The target was a C-type lectin domain-containing protein from Caenorhabditis nigoni, possibly represented by a single domain.

Target sequence: MIKLKSQIFDESFTYIEAAERCEALGGDGLMAIPDMKGHETIRYVVRFKLPSSDYFFVGLTRSDENSEWRWTLPNLVNDDSVMNWSLEEMKGPGLYSALDFADINNKDPLRVQTGDAVAGFMCHFPGK

Starting binder sequence: NPPGEFEFPMTDDAREAASIMAGVDDEAARNGSVADATFDDAIRRLKALRDREEMPNLKSLRQDMISYLQRRQAQ

All structures and binding outcomes below were computed, and none was measured experimentally.

In the first round, A18→L was a large predicted loss for binding, and the starting design remained the parent. A18, in the binder's first helix, had rested against E40 and T41 of a target helix. The leucine variant could not be placed reliably on the target, possibly because the helices met too closely to admit a larger side chain.

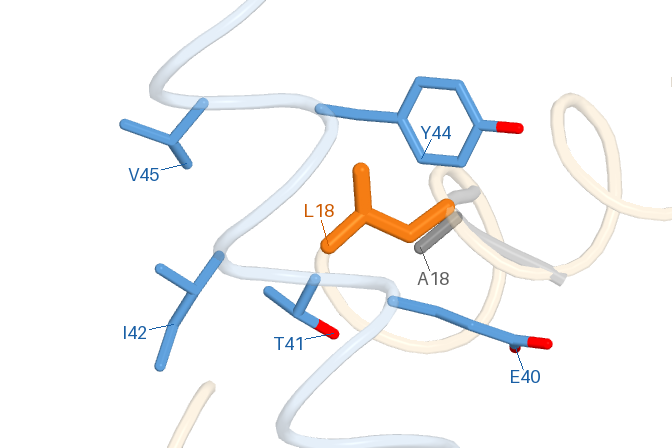
A18→L overlaid on the parent's pose near target E40, T41 and Y44, with the old side chain gray, the new one orange and target residues blue. In every panel, a dashed line is a polar contact in that particular model; the description keeps to bonds found in a majority of the models.

Under P3→L/N57→S, predicted binding was much worse. The binder's P3, in the N-terminal loop, had only grazed target D10 and E11, and its N57, in the third helix, had grazed target K49. The variant had no dependable bound structure, a result these faint contacts did not explain.

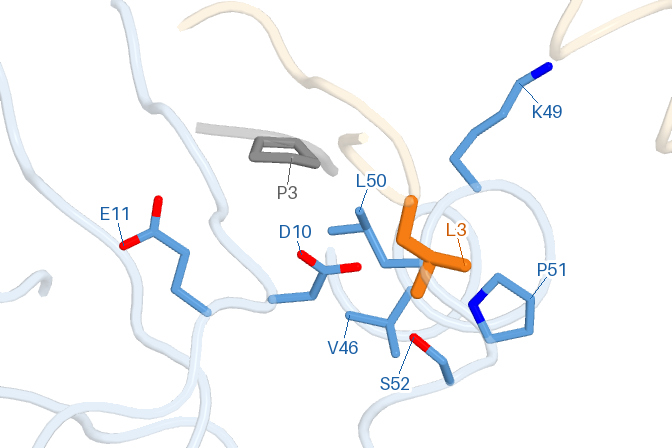
P3→L overlaid on the parent's pose near target D10, E11 and K49.

E7→L/R15→K strongly disfavored binding in the model. E7, on the binder's strand, had lain against target K5 and Q7 and formed a salt bridge with K5. The binder's R15, in the first helix, had paired with target D35 and touched K37. Leucine removed a charge and lysine shortened the reach of another, but the variant's placement was too uncertain to show which mattered.

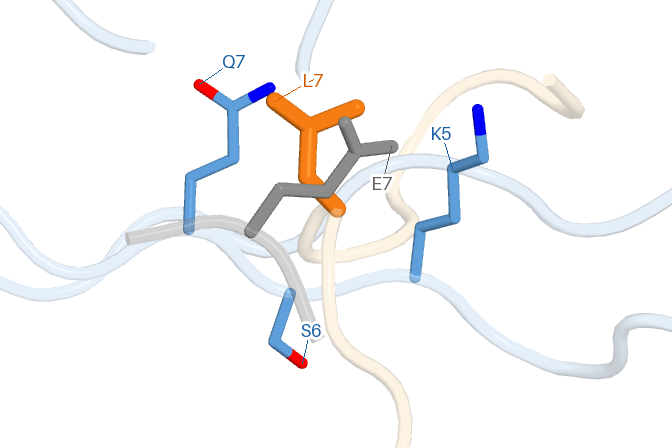
E7→L overlaid on the parent's pose near target K5, S6 and Q7.

The P3→L variant was predicted to be a much weaker binder than the parent, again with no reliable placement. This substitution alone was therefore sufficient for a loss like that seen with N57→S. Since the proline hardly met the target, its rigidity may have helped to shape the loop leading into the binder's strand.

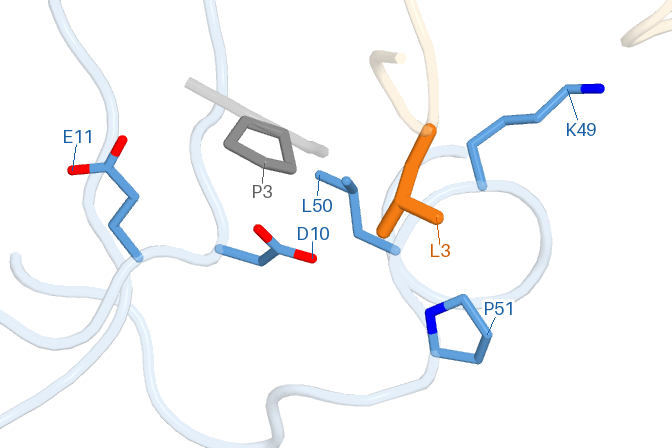
P3→L overlaid on the parent's pose near target D10, E11 and L50.

With E7→P/F8→K, computed binding deteriorated sharply. Next to the salt bridge made by E7, the binder's F8 had paired its backbone with target S6 and set its ring against target I8 and V45. No well-defined complex emerged. Proline tends to disrupt strands and lysine is poorly suited to a nonpolar patch, so either could have been responsible.

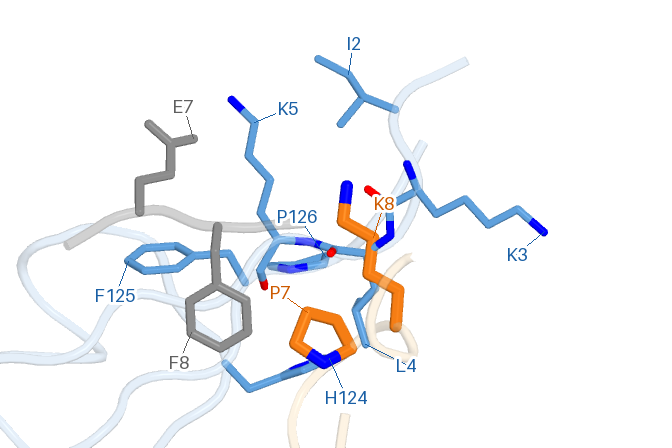
E7→P/F8→K overlaid on the parent's pose near target K3, L4 and K5.

The M21→Y variant was expected to bind less tightly than the parent. M21, in the binder's first helix, had nestled against target Y44 and F48, and tyrosine reached the same residues. The contacts thus gave no clear cause, although flexible methionine may have fitted these rings better than another rigid ring did.

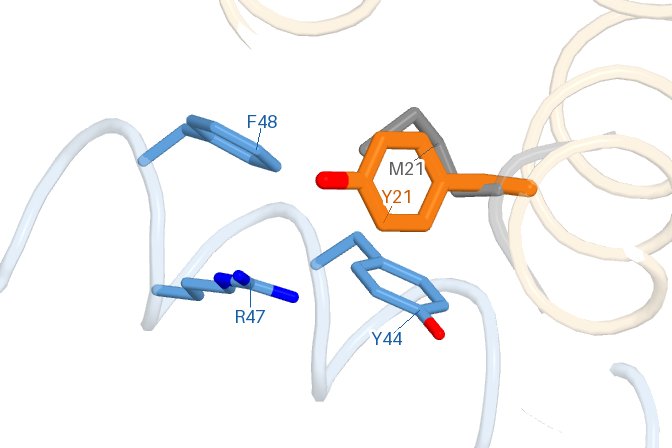
M21→Y with target Y44, R47 and F48.

R15→A/A22→D was predicted to be binding-neutral and was not kept. In the binder's first helix, A15 still touched target K37 but lost the salt bridge to D35. Where A22 had only brushed target E40 and Y44, aspartate formed a salt bridge with R43 and a hydrogen bond with Y44, while approaching the like charge of E40. The binder's A18 shifted from target T41 to Y44, and its D25 lost a hydrogen bond to Y44. Gains and losses may have cancelled.

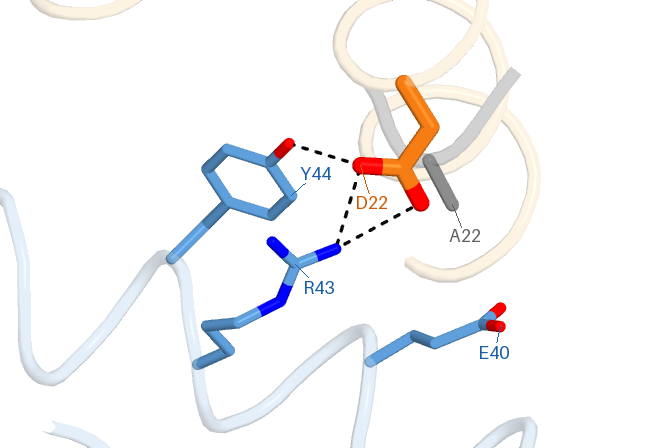
A22→D with target E40, R43 and Y44.

Under E5→D/M21→K, modelled binding was far worse, and the binding mode was unresolved. The binder's E5, on the strand, had hydrogen-bonded to target Q7 and lain against F9, contacts that a shorter aspartate might not reach. Lysine also put a charge where methionine had covered target Y44 and F48. The two effects could not be separated.

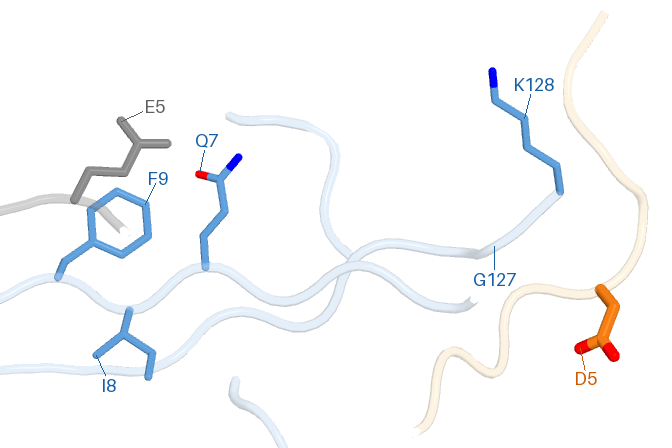
E5→D overlaid on the parent's pose near target Q7, I8 and F9.

M21→W heavily disfavored predicted binding, and the variant found no settled position on the target. Together with the milder loss from tyrosine, this suggested that the space beside target Y44 and F48 suited a slender nonpolar side chain and became less accommodating as rigid bulk increased.

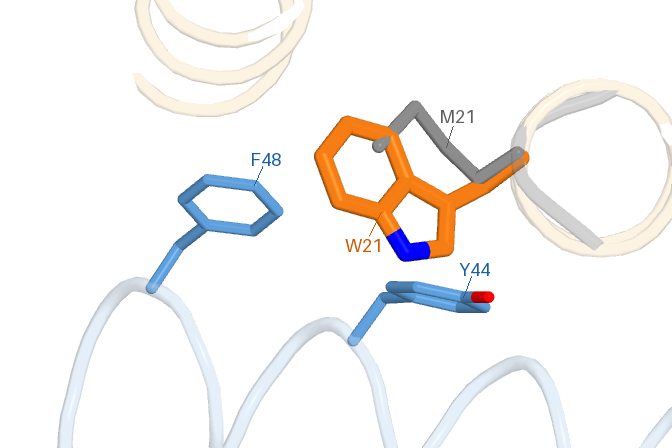
M21→W overlaid on the parent's pose near target Y44 and F48.

The F8→Y/A14→M/A18→D variant was a far weaker binder than the parent in the prediction. It added a hydroxyl to the binder ring facing target I8 and V45, enlarged a helical alanine that had skimmed target T41, and introduced an acid where A18 had met target E40. Each was a plausible liability, but no trustworthy complex was available to distinguish them.

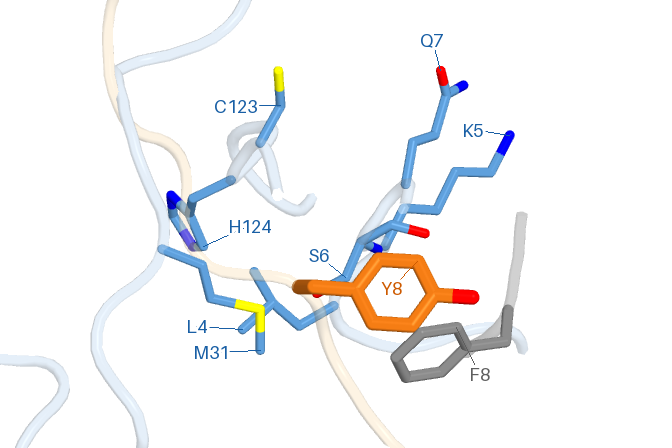
F8→Y overlaid on the parent's pose near target L4, K5 and S6.

With P2→A/E5→Q, predicted binding improved, and the variant became the parent. The binder's P2, in the N-terminal loop, had touched target F9, whereas alanine made no lasting contact. Q5 stayed against F9 but lacked the glutamate's hydrogen bond to target Q7 in this model, and the binder's R15 drew away from target K37. These contacts did not explain the gain. Removing a negative charge in the vicinity of target D10 and E11 may have helped, but neither substitution was tested alone.

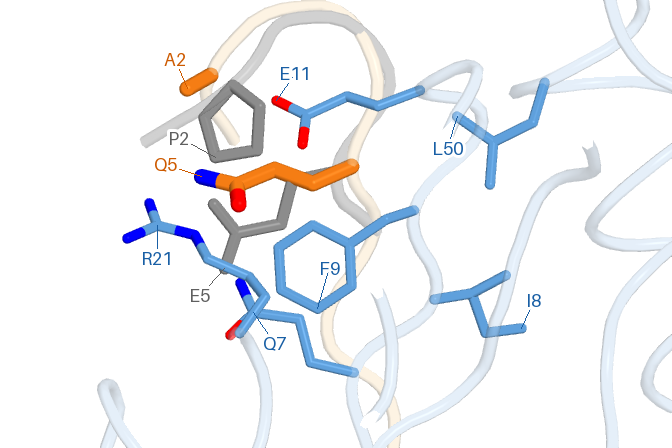
P2→A/E5→Q with target Q7, F9 and E11.

The P9→E variant was expected to bind more tightly than the parent, and replaced it. Proline, within the binder's strand, had scarcely touched target K5, and glutamate made similarly light contact with K3 and L4. The binder's R15 regained target K37, while its F8 lost contact with target I42. With no new salt bridge evident, the likeliest benefit was the removal of proline, which lacks a backbone NH and constrains strand geometry.

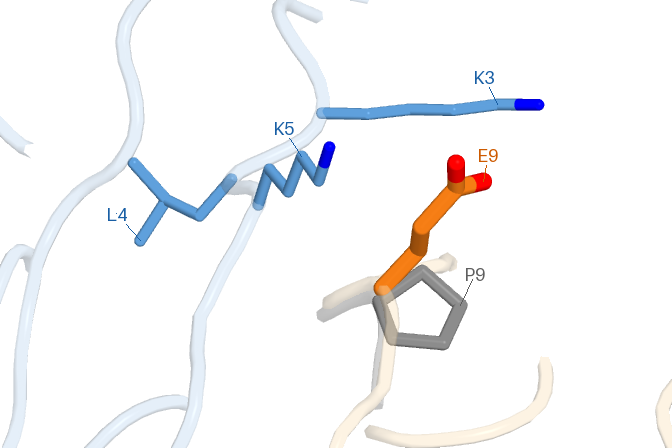
P9→E with target K3, L4 and K5.

A18→V/A22→E was a predicted loss for binding. In the binder's first helix, V18 kept target E40 and T41 and added Y44. E22 lost the backbone hydrogen bond that A22 had made to target Y44 and sat near the like charge of E40, without the bridge to R43 seen for aspartate. The binder's F6 gained target L50, but its M10 lost backbone pairing with target L4 and its M21 left target F48. Added bulk, repulsion or both may have displaced the binder.

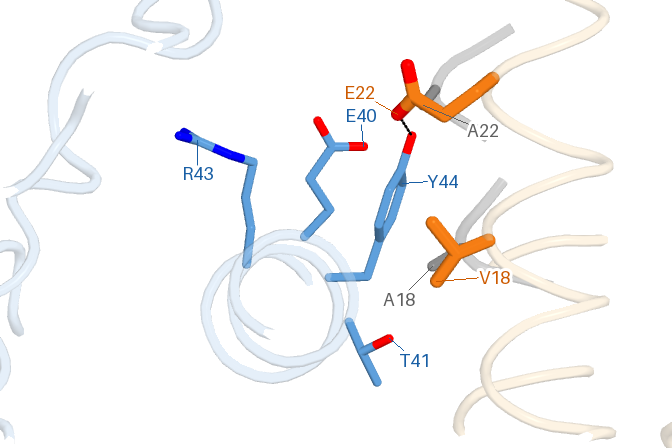
A18→V/A22→E with target E40, T41, R43 and Y44.

Under E7→Y/A22→G/M55→S, computed binding was better, and all three substitutions were carried forward. The binder's E7 had by then been touching only target Q7, whereas tyrosine lay along K5, S6 and Q7. G22 gave up the backbone hydrogen bond and only brushed target Y44, and binder loop position 55 made no steady contact before or after. The binder's E9 also gained target K5, and its M10 gained target P34. Broader coverage of the target strand by tyrosine was a plausible cause, though it was not isolated.

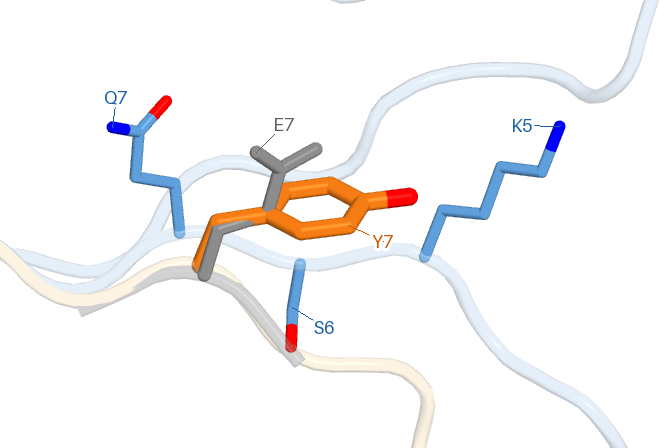
E7→Y with target K5, S6 and Q7.

A14→E/R15→H/S60→L strongly disfavored binding in the prediction. The binder's E14 skimmed target T41 as alanine had. H15 kept target K37 and hydrogen-bonded to T41, but lost the salt bridge to D35. In the binder's third helix, leucine could not reproduce the hydrogen bond from S60 to target K49. Binder Y7, M10 and L61 also lost target K5, P34 and V45, respectively. As the D35 bridge had been lost without net cost in R15→A/A22→D, its absence might not have been the whole explanation.

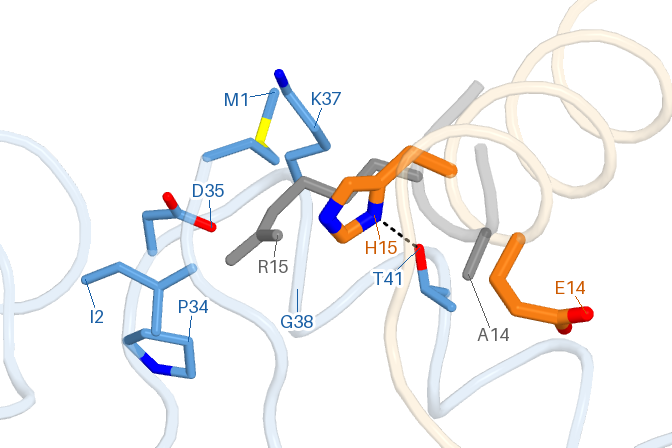
A14→E/R15→H with target D35, K37 and T41.

The F6→L/D25→N/M65→R variant was modelled as a much weaker binder than the parent and could not be positioned reliably. The binder's F6 had paired its backbone with target I8 and rested on V45 and K49. Its D25 had hydrogen-bonded to target Y44 and formed a salt bridge with R47, and its M65, in the third helix, had covered target Y44 and F48. A smaller nonpolar group, a neutralized acid and a new charge beside aromatic rings could each have contributed.

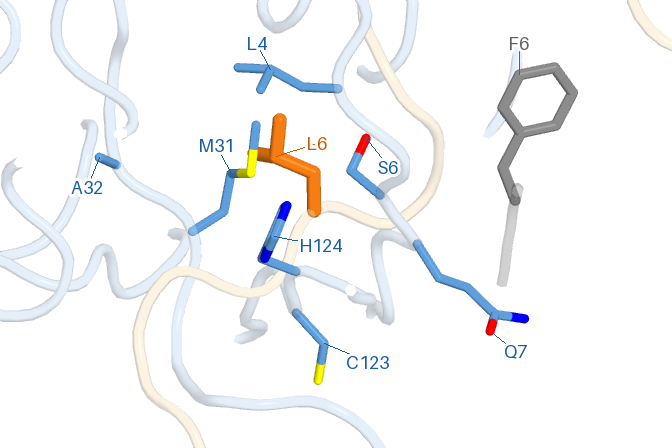
F6→L overlaid on the parent's pose near target L4, S6 and Q7.

With F8→N/E9→A, predicted binding fell steeply. The binder's N8 lost both the backbone pairing with target S6 and the nonpolar contacts with I8 and V45, and merely grazed L4. Its A9 left target K5 and made a backbone hydrogen bond to T41. Binder Q5 and Y7 lost their interactions with target Q7, and M10 left target P34, although A18 gained target Y44. The strand appeared to have slipped, more probably through loss of the phenylalanine anchor, though the pair was not separated.

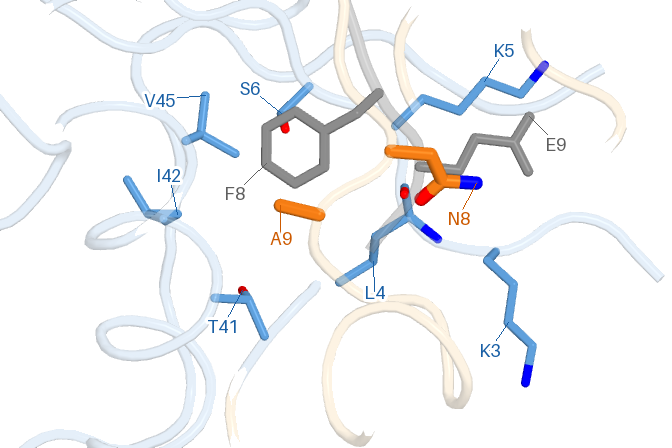
F8→N/E9→A with target L4, S6, T41 and V45.

The N1→T/G4→R/Q5→I variant was expected to bind less tightly than the parent. At the binder's N-terminus, T1 lost a faint contact with target Q7, while R4 preserved the glycine's backbone pairing with target D10. I5 stayed against target F9 but could not make the hydrogen bond to Q7 that Q5 showed in this parent. Binder F8 regained target I42, but Y7, M10 and R15 lost target K5, P34 and K37. The missing hydrogen bond or reduced loop flexibility may have loosened the fit.

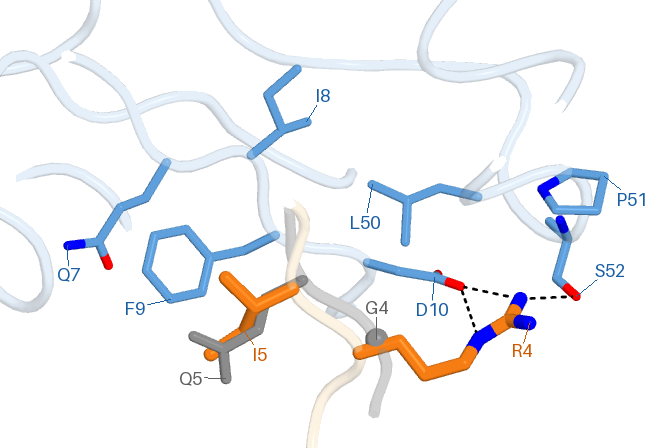
G4→R/Q5→I with target Q7, F9 and D10.

E9→M was binding-neutral in the prediction, and the parent was retained. The binder's glutamate had lain against target K5, and methionine extended this contact to K3 and L4 without benefit. This supported the inference that P9→E had helped by removing proline more than by adding charge.

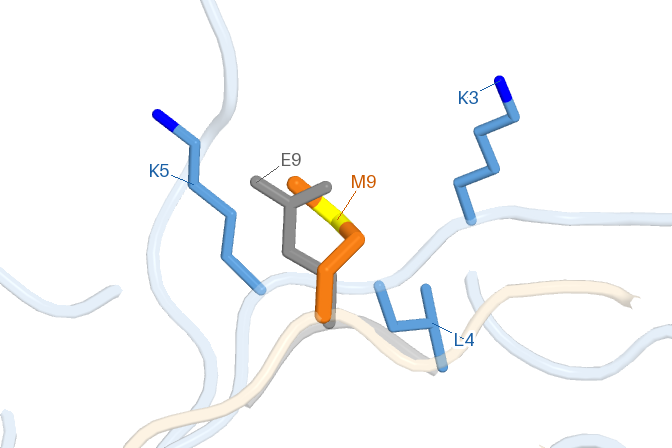
E9→M with target K3, L4 and K5.

The best design overall carried P2→A/E5→Q/E7→Y/P9→E/A22→G/M55→S. It was predicted to bind far better than the starting design, with a confidently modelled interface.

Final binder sequence: NAPGQFYFEMTDDAREAASIMGGVDDEAARNGSVADATFDDAIRRLKALRDREESPNLKSLRQDMISYLQRRQAQ

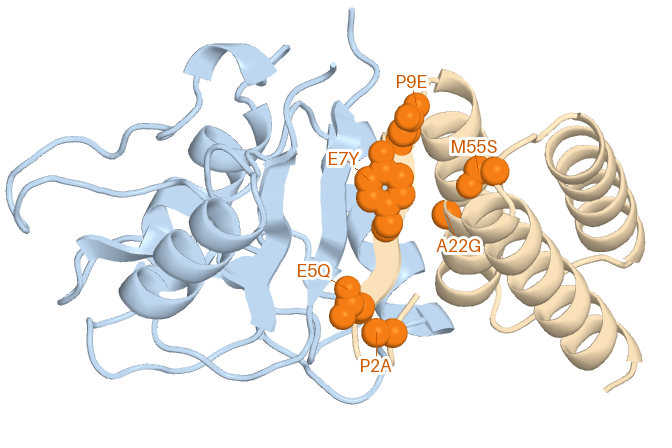
The final complex, with the target pale blue, the binder pale orange and side chains that differ from the start as orange spheres.

The predictions favored a binder that paired with the target's N-terminal strand and covered the neighboring helix. Binder G4, F6, F8 and M10 made backbone hydrogen bonds to target D10, I8, S6 and L4, respectively, while the nonpolar side chains of the last three met the helix between target G38 and K49. Between these anchors, the best design had glutamine at binder position 5 and tyrosine at 7, and position 9 accepted glutamate or methionine in preference to proline. Proline was favored over leucine at loop position 3.

Along the target helix, the models favored a small alanine at binder position 18, facing target E40 and T41, and flexible methionine at 21, facing target Y44 and F48. Binder L61, M65 and Y68 completed the cover of target F48. Polar contacts bordered this core, linking binder R15 to target D35, D25 to target R47, D26 to target K107, and S60 and D64 to target K49, although none was tested alone. The clearest changes to avoid were leucine at binder positions 3 and 18 and aromatic bulk at 21. Polar replacements for binder F8 also accompanied large predicted losses in every case, though always alongside other substitutions.